User: The target is an ABM domain-containing protein, possibly just one domain of it.

Target sequence: MYGTLARARVKPGKADELARVFEQNVELPEGSISVSVLRTDSDPDQVFITGVFASREAYQRNAASPEQDARFRRMRELLVADPEWHDGEVIFARHRAEAESRA

Starting minibinder: GEDYSVEDLSLDELIDFVEKLRDDPDVSEYVLRIRPNGRGYLVILRRAVGPEPVEVSPENLNVYVYLGDKAEEILSRILEVLRRKKAQ

Backbone model:
């Protein structure tokens, strides 16, 4: 698994609008495993964005796509500056499987 | 197939990449994207497909540009910024 942890600052009060940019994507890119946007309690205009893909190749293919370019431009309009990107290999991840209504 | 390349480059490698790109006989057909990604840069080169937007912020090394007829001018400006950054 491969992805990024990006630190960014939204324009004052724009964190919820930033989250809506991610919500409005009908299709997740091929190979996408997870996407999250965390707004810090200490600074409501600071966010950390994670994107995780099944492989480096899937991450890079998404990064090269015109669809991702368009998404980034919509996101960038809500930021005060370019994100601080930290791309890398995911060396551990675990998610709780959702419980089914079988109990 | 794929009609693009994607590379994660250091500053020195990016300088070499852009220098070589200037000599590519197909240079005017490419879209170039550069962004910082921590220690280095994510660099994407693909052929243009239909209308392409043009965004160039070479001072921030945030580049998304259809090279076209101005490829030499654009790449030379990018090289100036990269070489200046290396000298710091």
């Amino acid at each position: 698994m491969y992805g990024t942890l990006a630190r960014a600052r939204v324009k004052p009060g724009k964190a919820d609008e930033l989250a809506r940019v991610f919500e409005q994507n009908v299709e997740l890119p091929e190979g996408s495993i997870s996407v999250s946007v965390l707004r810090t309690d200490s600074d409501p205009d600071q966010v950390f964005i994670t994107g995780v893909f099944a492989s480096r190749e899937a991450y890079q293919r998404n990064a090269a796509s015109p669809e991702q370019d368009a998404r980034f431009r919509r996101m960038r309009e809500l930021l005060v500056a370019d994100p601080e990107w930290h791309d890398g290999e995911v060396i551990f991840a675990r998610h709780r499987a959702e419980a089914e209504s079988r109990a | 197939g794929e009609d693009y390349s994607v590379e994660d480059l250091s500053l020195d490698e990016l300088i070499d990449f852009v220098e070589k790109l200037r000599d590519d006989p197909d240079v005017s057909e490419y879209v170039l994207r550069i962004r910082p990604n921590g220690r280095g840069y994510l660099v994407i080169l693909r052929r243009a497909v239909g209308p392409e937007p043009v965004e160039v912020s070479p001072e921030n090394l945030n580049v998304y540009v259809y090279l076209g007829d101005k490829a030499e001018e654009i790449l030379s400006r990018i090289l100036e910024v990269l070489r200046r950054k290396k000298a710091q």

How does this design sit on the target?

Model: The prediction finds no reliable placement for it, so there is no interface to describe yet. All structures and binding effects discussed here are computed, not measured.

User: What do V6R and P53Q do to the binder?

Model: The candidate comes out behind in the prediction. It puts a long cation in strand 1 and frees a loop from proline's constraint, but placement remains uncertain, so contacts cannot explain the result.

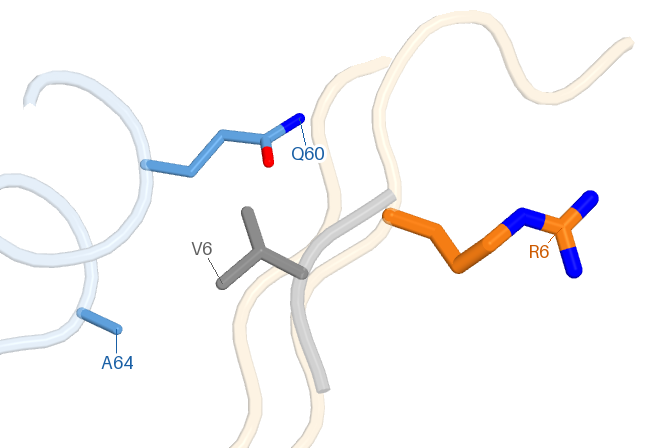
V6R near target Q60 and A64, with the old side chain gray, the new one orange and target residues blue. Dashes in these pictures mark polar contacts in a single prediction; the text goes by what most predictions agree on, which may be fewer bonds.

User: And D8I, R35L and N62L together?

Model: The predicted effect is negative. Three charged or polar strand residues become hydrophobic, giving up side-chain hydrogen bonding, and no dependable pose emerges. The starting design remains the incumbent.

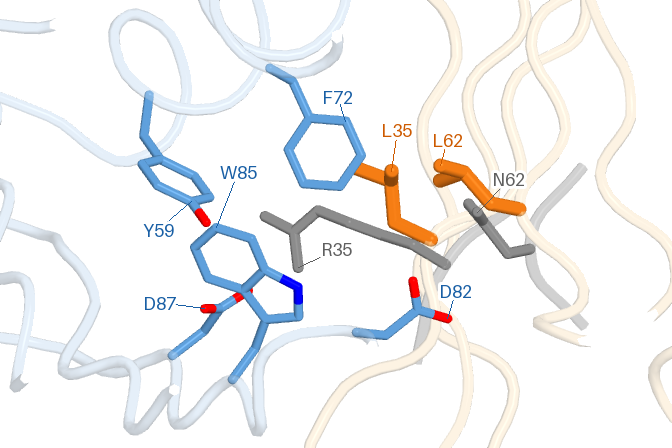
R35L and N62L with target Y59, F72, D82, W85 and D87.

User: What about Y4Q alone?

Model: It comes out about level and is not kept. Replacing this loop's aromatic ring with an amide leaves the binder's position just as unresolved.

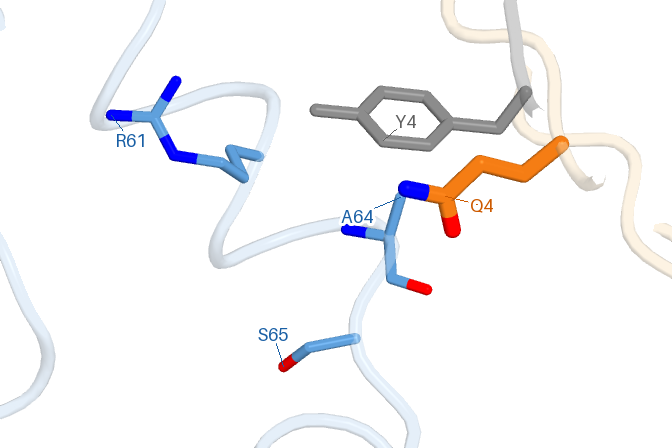
Y4Q with target R61, A64 and S65.

User: How do P36D, L42H, E55Q and Y64F fare?

Model: That candidate is inferior by the score. The edits alter charge or polarity on strands 2 through 5, but without a trustworthy pose, none can be singled out.

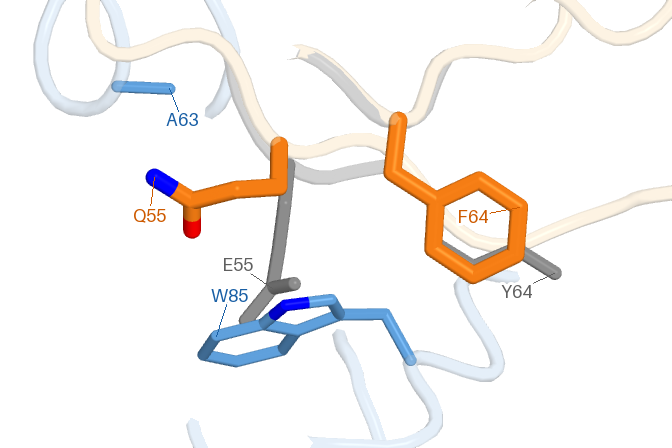
Y64F and E55Q with target A63 and W85, the old binder laid onto the new pose.

User: What happens with R33K?

Model: It is expected to enhance affinity and becomes the incumbent. A well-defined pose appears, with K33 on strand 2 hydrogen bonding to the backbone of target A63, and lying against target D69 in a salt bridge. Both residues are positive, so I infer that lysine's compact tip fits here better than arginine's broad guanidinium.

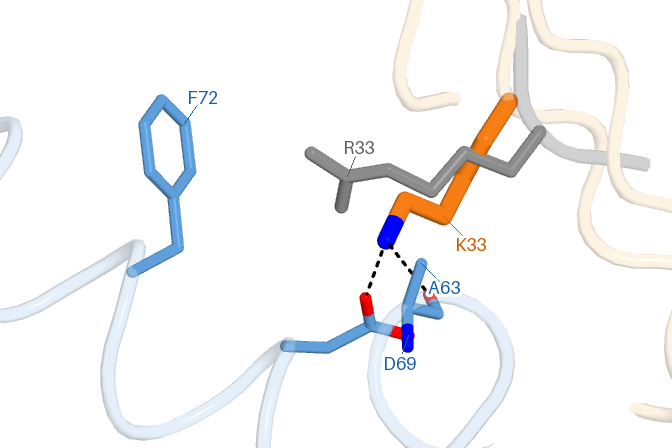
R33K with target A63, D69 and F72.

User: And S57N on that background?

Model: The prediction is essentially unchanged, so the incumbent stays. Serine on strand 4 only grazes target D82, and the longer asparagine does the same.

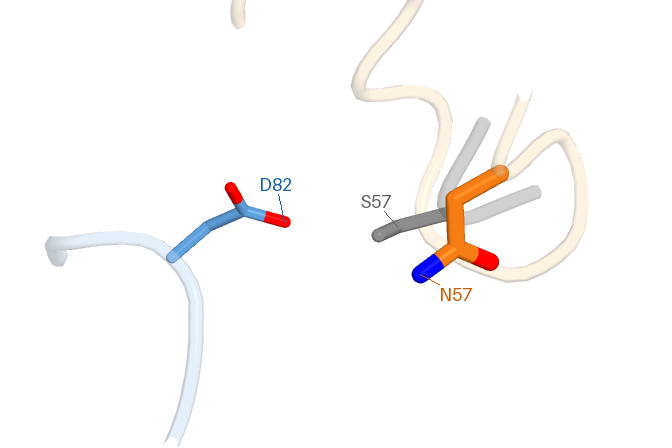
S57N with target D82.

User: What about I44V, E55Y and N62H?

Model: They come out behind in the prediction, and the pose becomes uncertain. In the incumbent, I44 on strand 3 rests on target A63 and A64, N62 on strand 5 meets target D82, and E55 on strand 4 has no lasting partner. With one side chain shortened and two rings added at once, the cause is unclear.

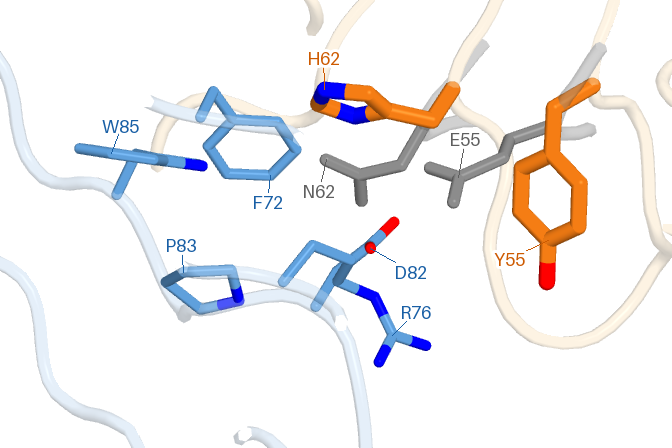
N62H and E55Y with target F72, R76, D82, P83 and W85.

User: How about Y4F, K20R and K33R?

Model: These are expected to reduce affinity, and again the placement is no longer reliable. Y4 had rested against target R61 and A64, while K20 in helix 1 had no regular contact. Undoing the lysine that links target A63 and D69 is the likeliest cause, since the starting design also has arginine there and no settled pose, though this candidate does not isolate it.

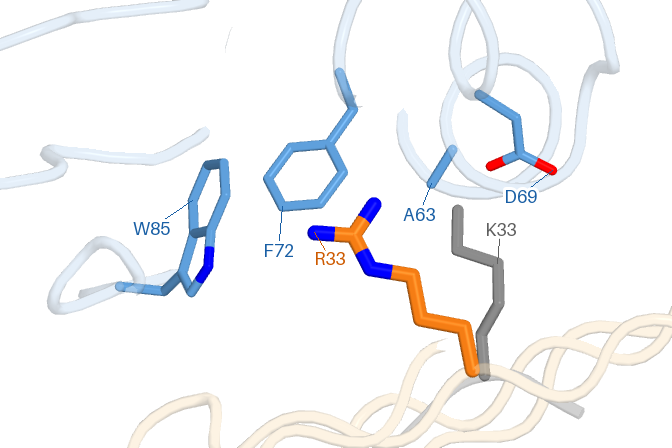
K33R with target A63, D69, F72 and W85.

User: What do S57N, N62H and Y66P give?

Model: The predicted effect is positive, and all three carry forward. H62 lies against target D82 as the asparagine did, N57 loses serine's faint touch on that residue, and position 66 on strand 5 has no stable contact either way. S57N alone was neutral, which points toward the other edits or the combination, but the contacts do not explain the gain.

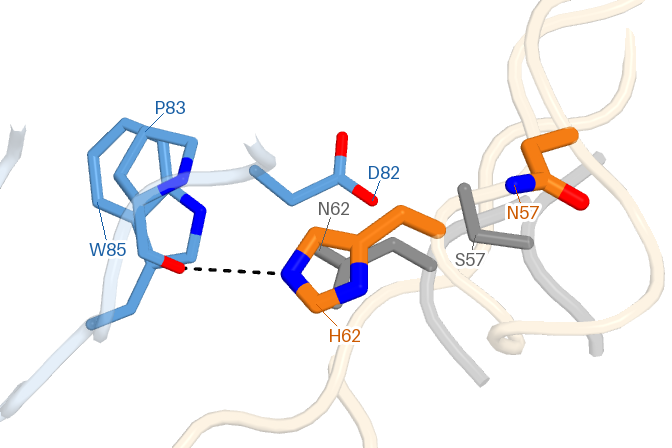
N62H and S57N with target D82, P83 and W85.

User: And V31F with I44V?

Model: This pair is superior by the score and joins the incumbent. On strand 2, the larger F31 reaches target D69, which valine did not. The shorter V44 gives up target A63 but still covers A64, whose small methyl group suits a compact hydrophobic partner. The added reach may help, but neither edit is tested alone.

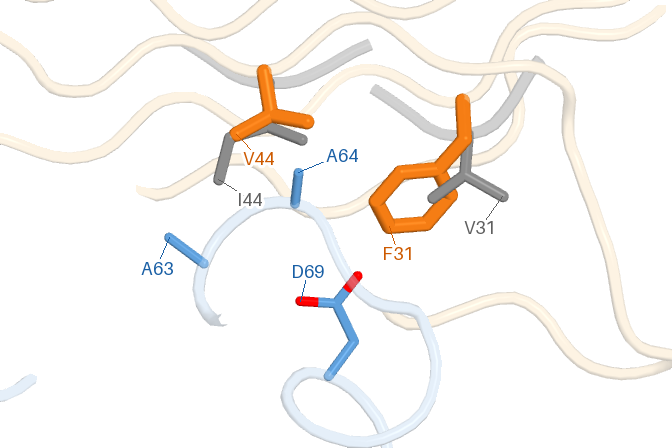
I44V and V31F with target A63, A64 and D69.

User: What does G40S do?

Model: It comes out ahead in the prediction and is kept. Neither residue at this strand 3 position holds a target contact. Elsewhere, binder N37 trades a backbone-to-backbone hydrogen bond with target D87 for another hydrogen bond to that backbone, and binder D8 loses a salt bridge with target R56. Serine is less flexible than glycine, so the benefit may come indirectly from local backbone shape.

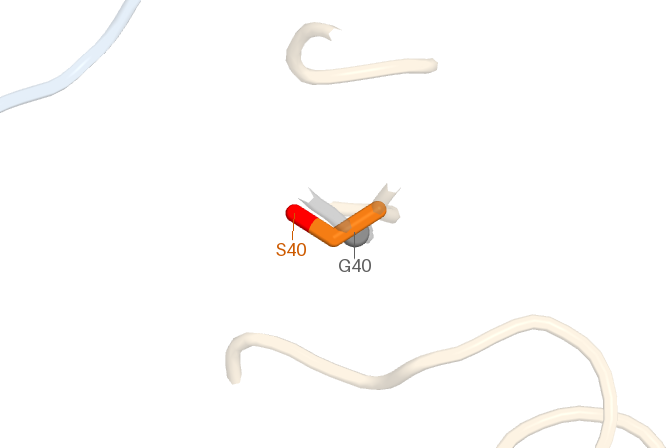
G40S, with no target residue close enough to draw.

User: What about reversing a charge with E2K?

Model: The predicted effect is neutral, and E2 stays. This loop glutamate only brushes target R61, and lysine makes no lasting contact, suggesting that little depends on the pairing in this design.

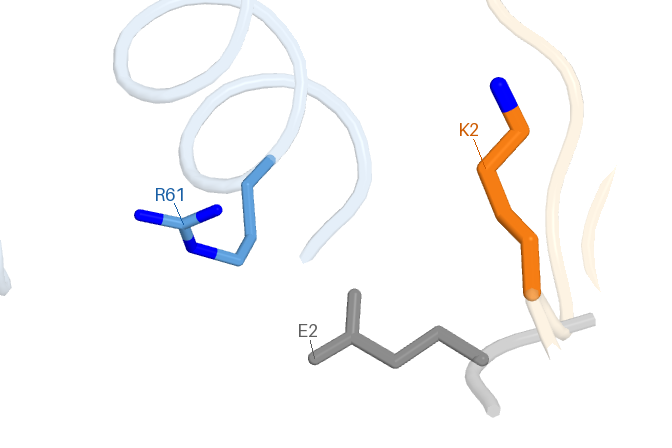
E2K with target R61.

User: How does E55Y do by itself?

Model: It is expected to enhance affinity, giving a new incumbent. Glutamate merely skimmed target R73, whereas tyrosine packs against and hydrogen bonds to both target R76 and D82. A ring tipped with a hydroxyl plausibly suits this charged patch by offering surface and polar bonding together. Binder N57 and N60 also gain hydrogen bonds to target D82, and binder P53 meets target D69. The earlier setback involving E55Y may therefore reflect its companions or background.

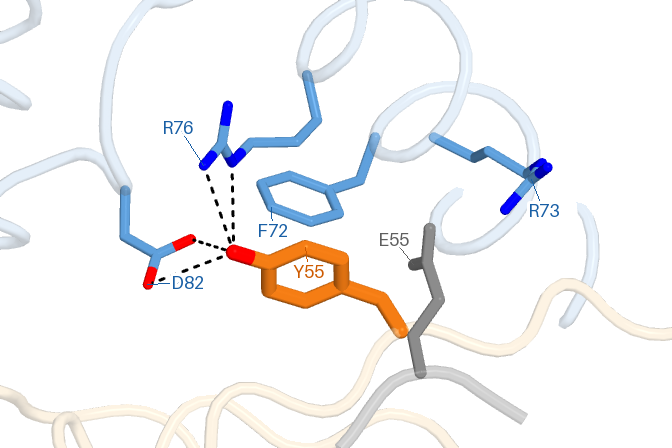
E55Y with target F72, R73, R76 and D82.

User: And Y64H?

Model: It is about even by the score and is not adopted. Histidine on strand 5 covers target D69 and F72 as tyrosine does, so either ring seems adequate. Binder F31 and P53 lose their packing against target D69 with no evident net cost.

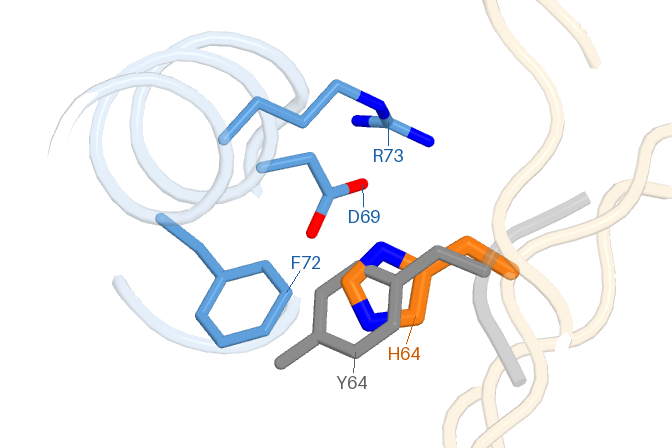
Y64H with target D69, F72 and R73.

User: What happens with R22M?

Model: The predicted effect is strongly negative. Neither residue at this helix 1 position engages the target, yet packing is lost between binder V49 and target P66, binder P53 and target D69, and binder Y55 and target D82. The arginine may support the binder's own structure or charge balance, but that is an inference.

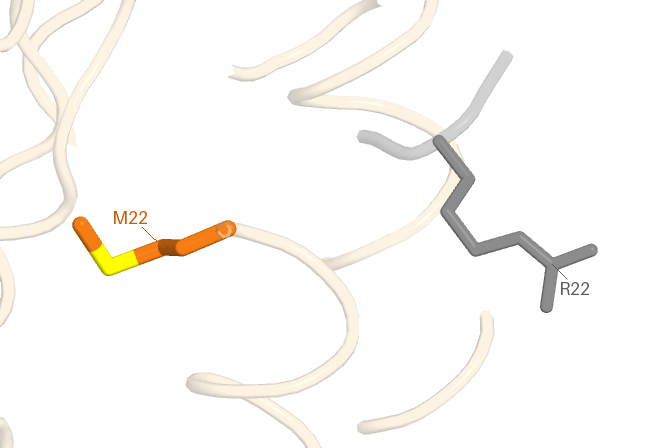
R22M, the old binder laid onto the new pose, with no target residue close enough to draw.

User: What about P36V, R46H, V49M and P53Q?

Model: The candidate comes out far behind in the prediction, with no credible pose. R46 on strand 3 had hydrogen bonded to target A64's backbone, rested on P66 and formed a salt bridge with D69. Histidine, shorter and mostly neutral, is unlikely to do all that. However, the loop residues also had partners, V49 meeting target P66 and P53 meeting target D69 and R73, while P36 grazed target W85. The blame cannot be assigned to one edit.

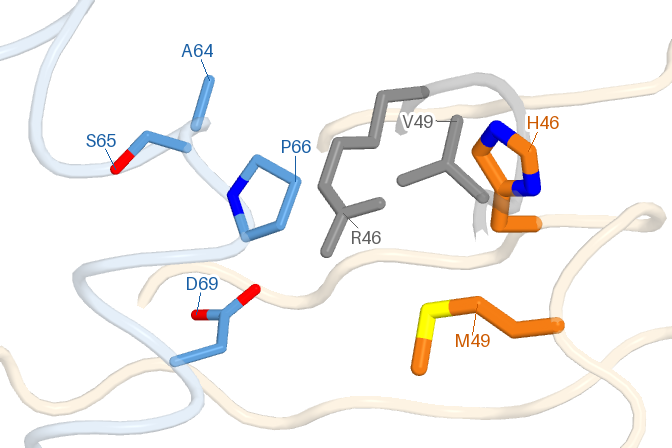
R46H and V49M with target A64, S65, P66 and D69, the variant laid onto the earlier design's pose.

User: How do D8T, L42M, V54E and Y64H fare?

Model: Together they are superior by the score, and all are retained. On strand 3, flexible M42 settles against target A63, where leucine only skirted A63 and D87. T8 has no regular partner, and loop residue E54 loses valine's slight touch on target R73. H64 keeps target D69 and F72, while binder F31 and P53 again ease away from D69. Since Y64H alone was neutral, M42 is a plausible contributor, though it is not isolated.

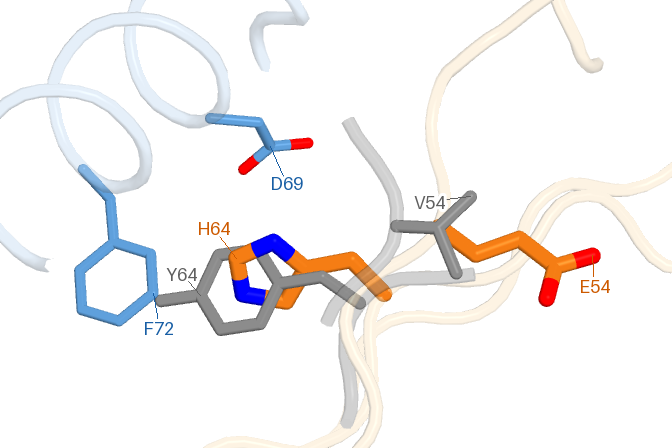
Y64H and V54E with target D69 and F72.

User: And F31M?

Model: It is expected to reduce affinity, so F31 stays. Both side chains only brush target D69, but with methionine, binder H64 no longer packs against target F72. The phenyl ring may help hold that histidine in place.

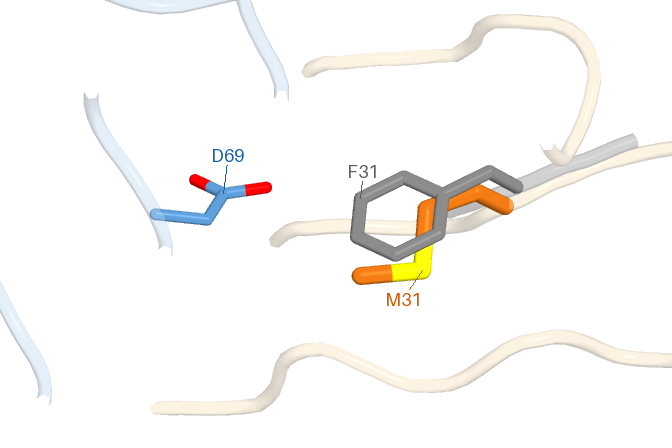
F31M with target D69.

User: Which design is best overall?

Model: The incumbent, which comes out far ahead of the start and has a confidently predicted interface. It carries D8T, V31F, R33K, G40S, L42M, I44V, V54E, E55Y, S57N, N62H, Y64H and Y66P.

Its sequence: GEDYSVETLSLDELIDFVEKLRDDPDVSEYFLKIRPNGRSYMVVLRRAVGPEPEYVNPENLHVHVPLGDKAEEILSRILEVLRRKKAQ

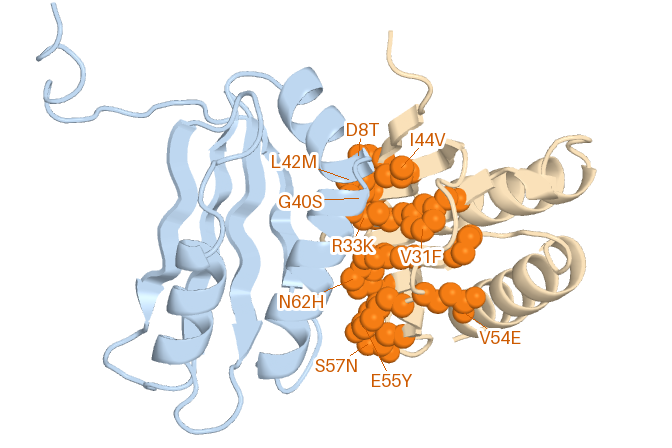
The whole final complex, with the target pale blue, the binder pale orange and side chains that differ from the start as orange spheres.

User: What does this target want from a binder?

Model: The predictions favor a sheet that presents positive side chains to the target's acids and rings to its helix around F72. Binder K33 and R46 both pair with target D69 while hydrogen bonding to the backbone at A63 and A64, respectively. Binder Y55 spans target F72, R76 and D82, and binder N57, N60 and H62 add hydrogen bonds to D82. Binder H62 and H64 also rest on target F72. Single edits most clearly support lysine at 33, tyrosine at 55, serine at 40 and phenylalanine at 31.

Nonpolar surfaces meet their like, with binder M42 on target A63, binder V44 and Y4 on target A64, and binder V49 on target P66. At the target's strand, binder R35 pairs with D87, lies on W85 and hydrogen bonds to nearby Y59, while binder N37 and G38 bond to the backbone of D87 and W85. Those roles rest mainly on the modelled structure.

The predictions argue against arginine at binder position 33, methionine at 22 or 31, and changing P36, R46, V49 and P53 together. They also caution against treating a residue as expendable just because it does not touch the target.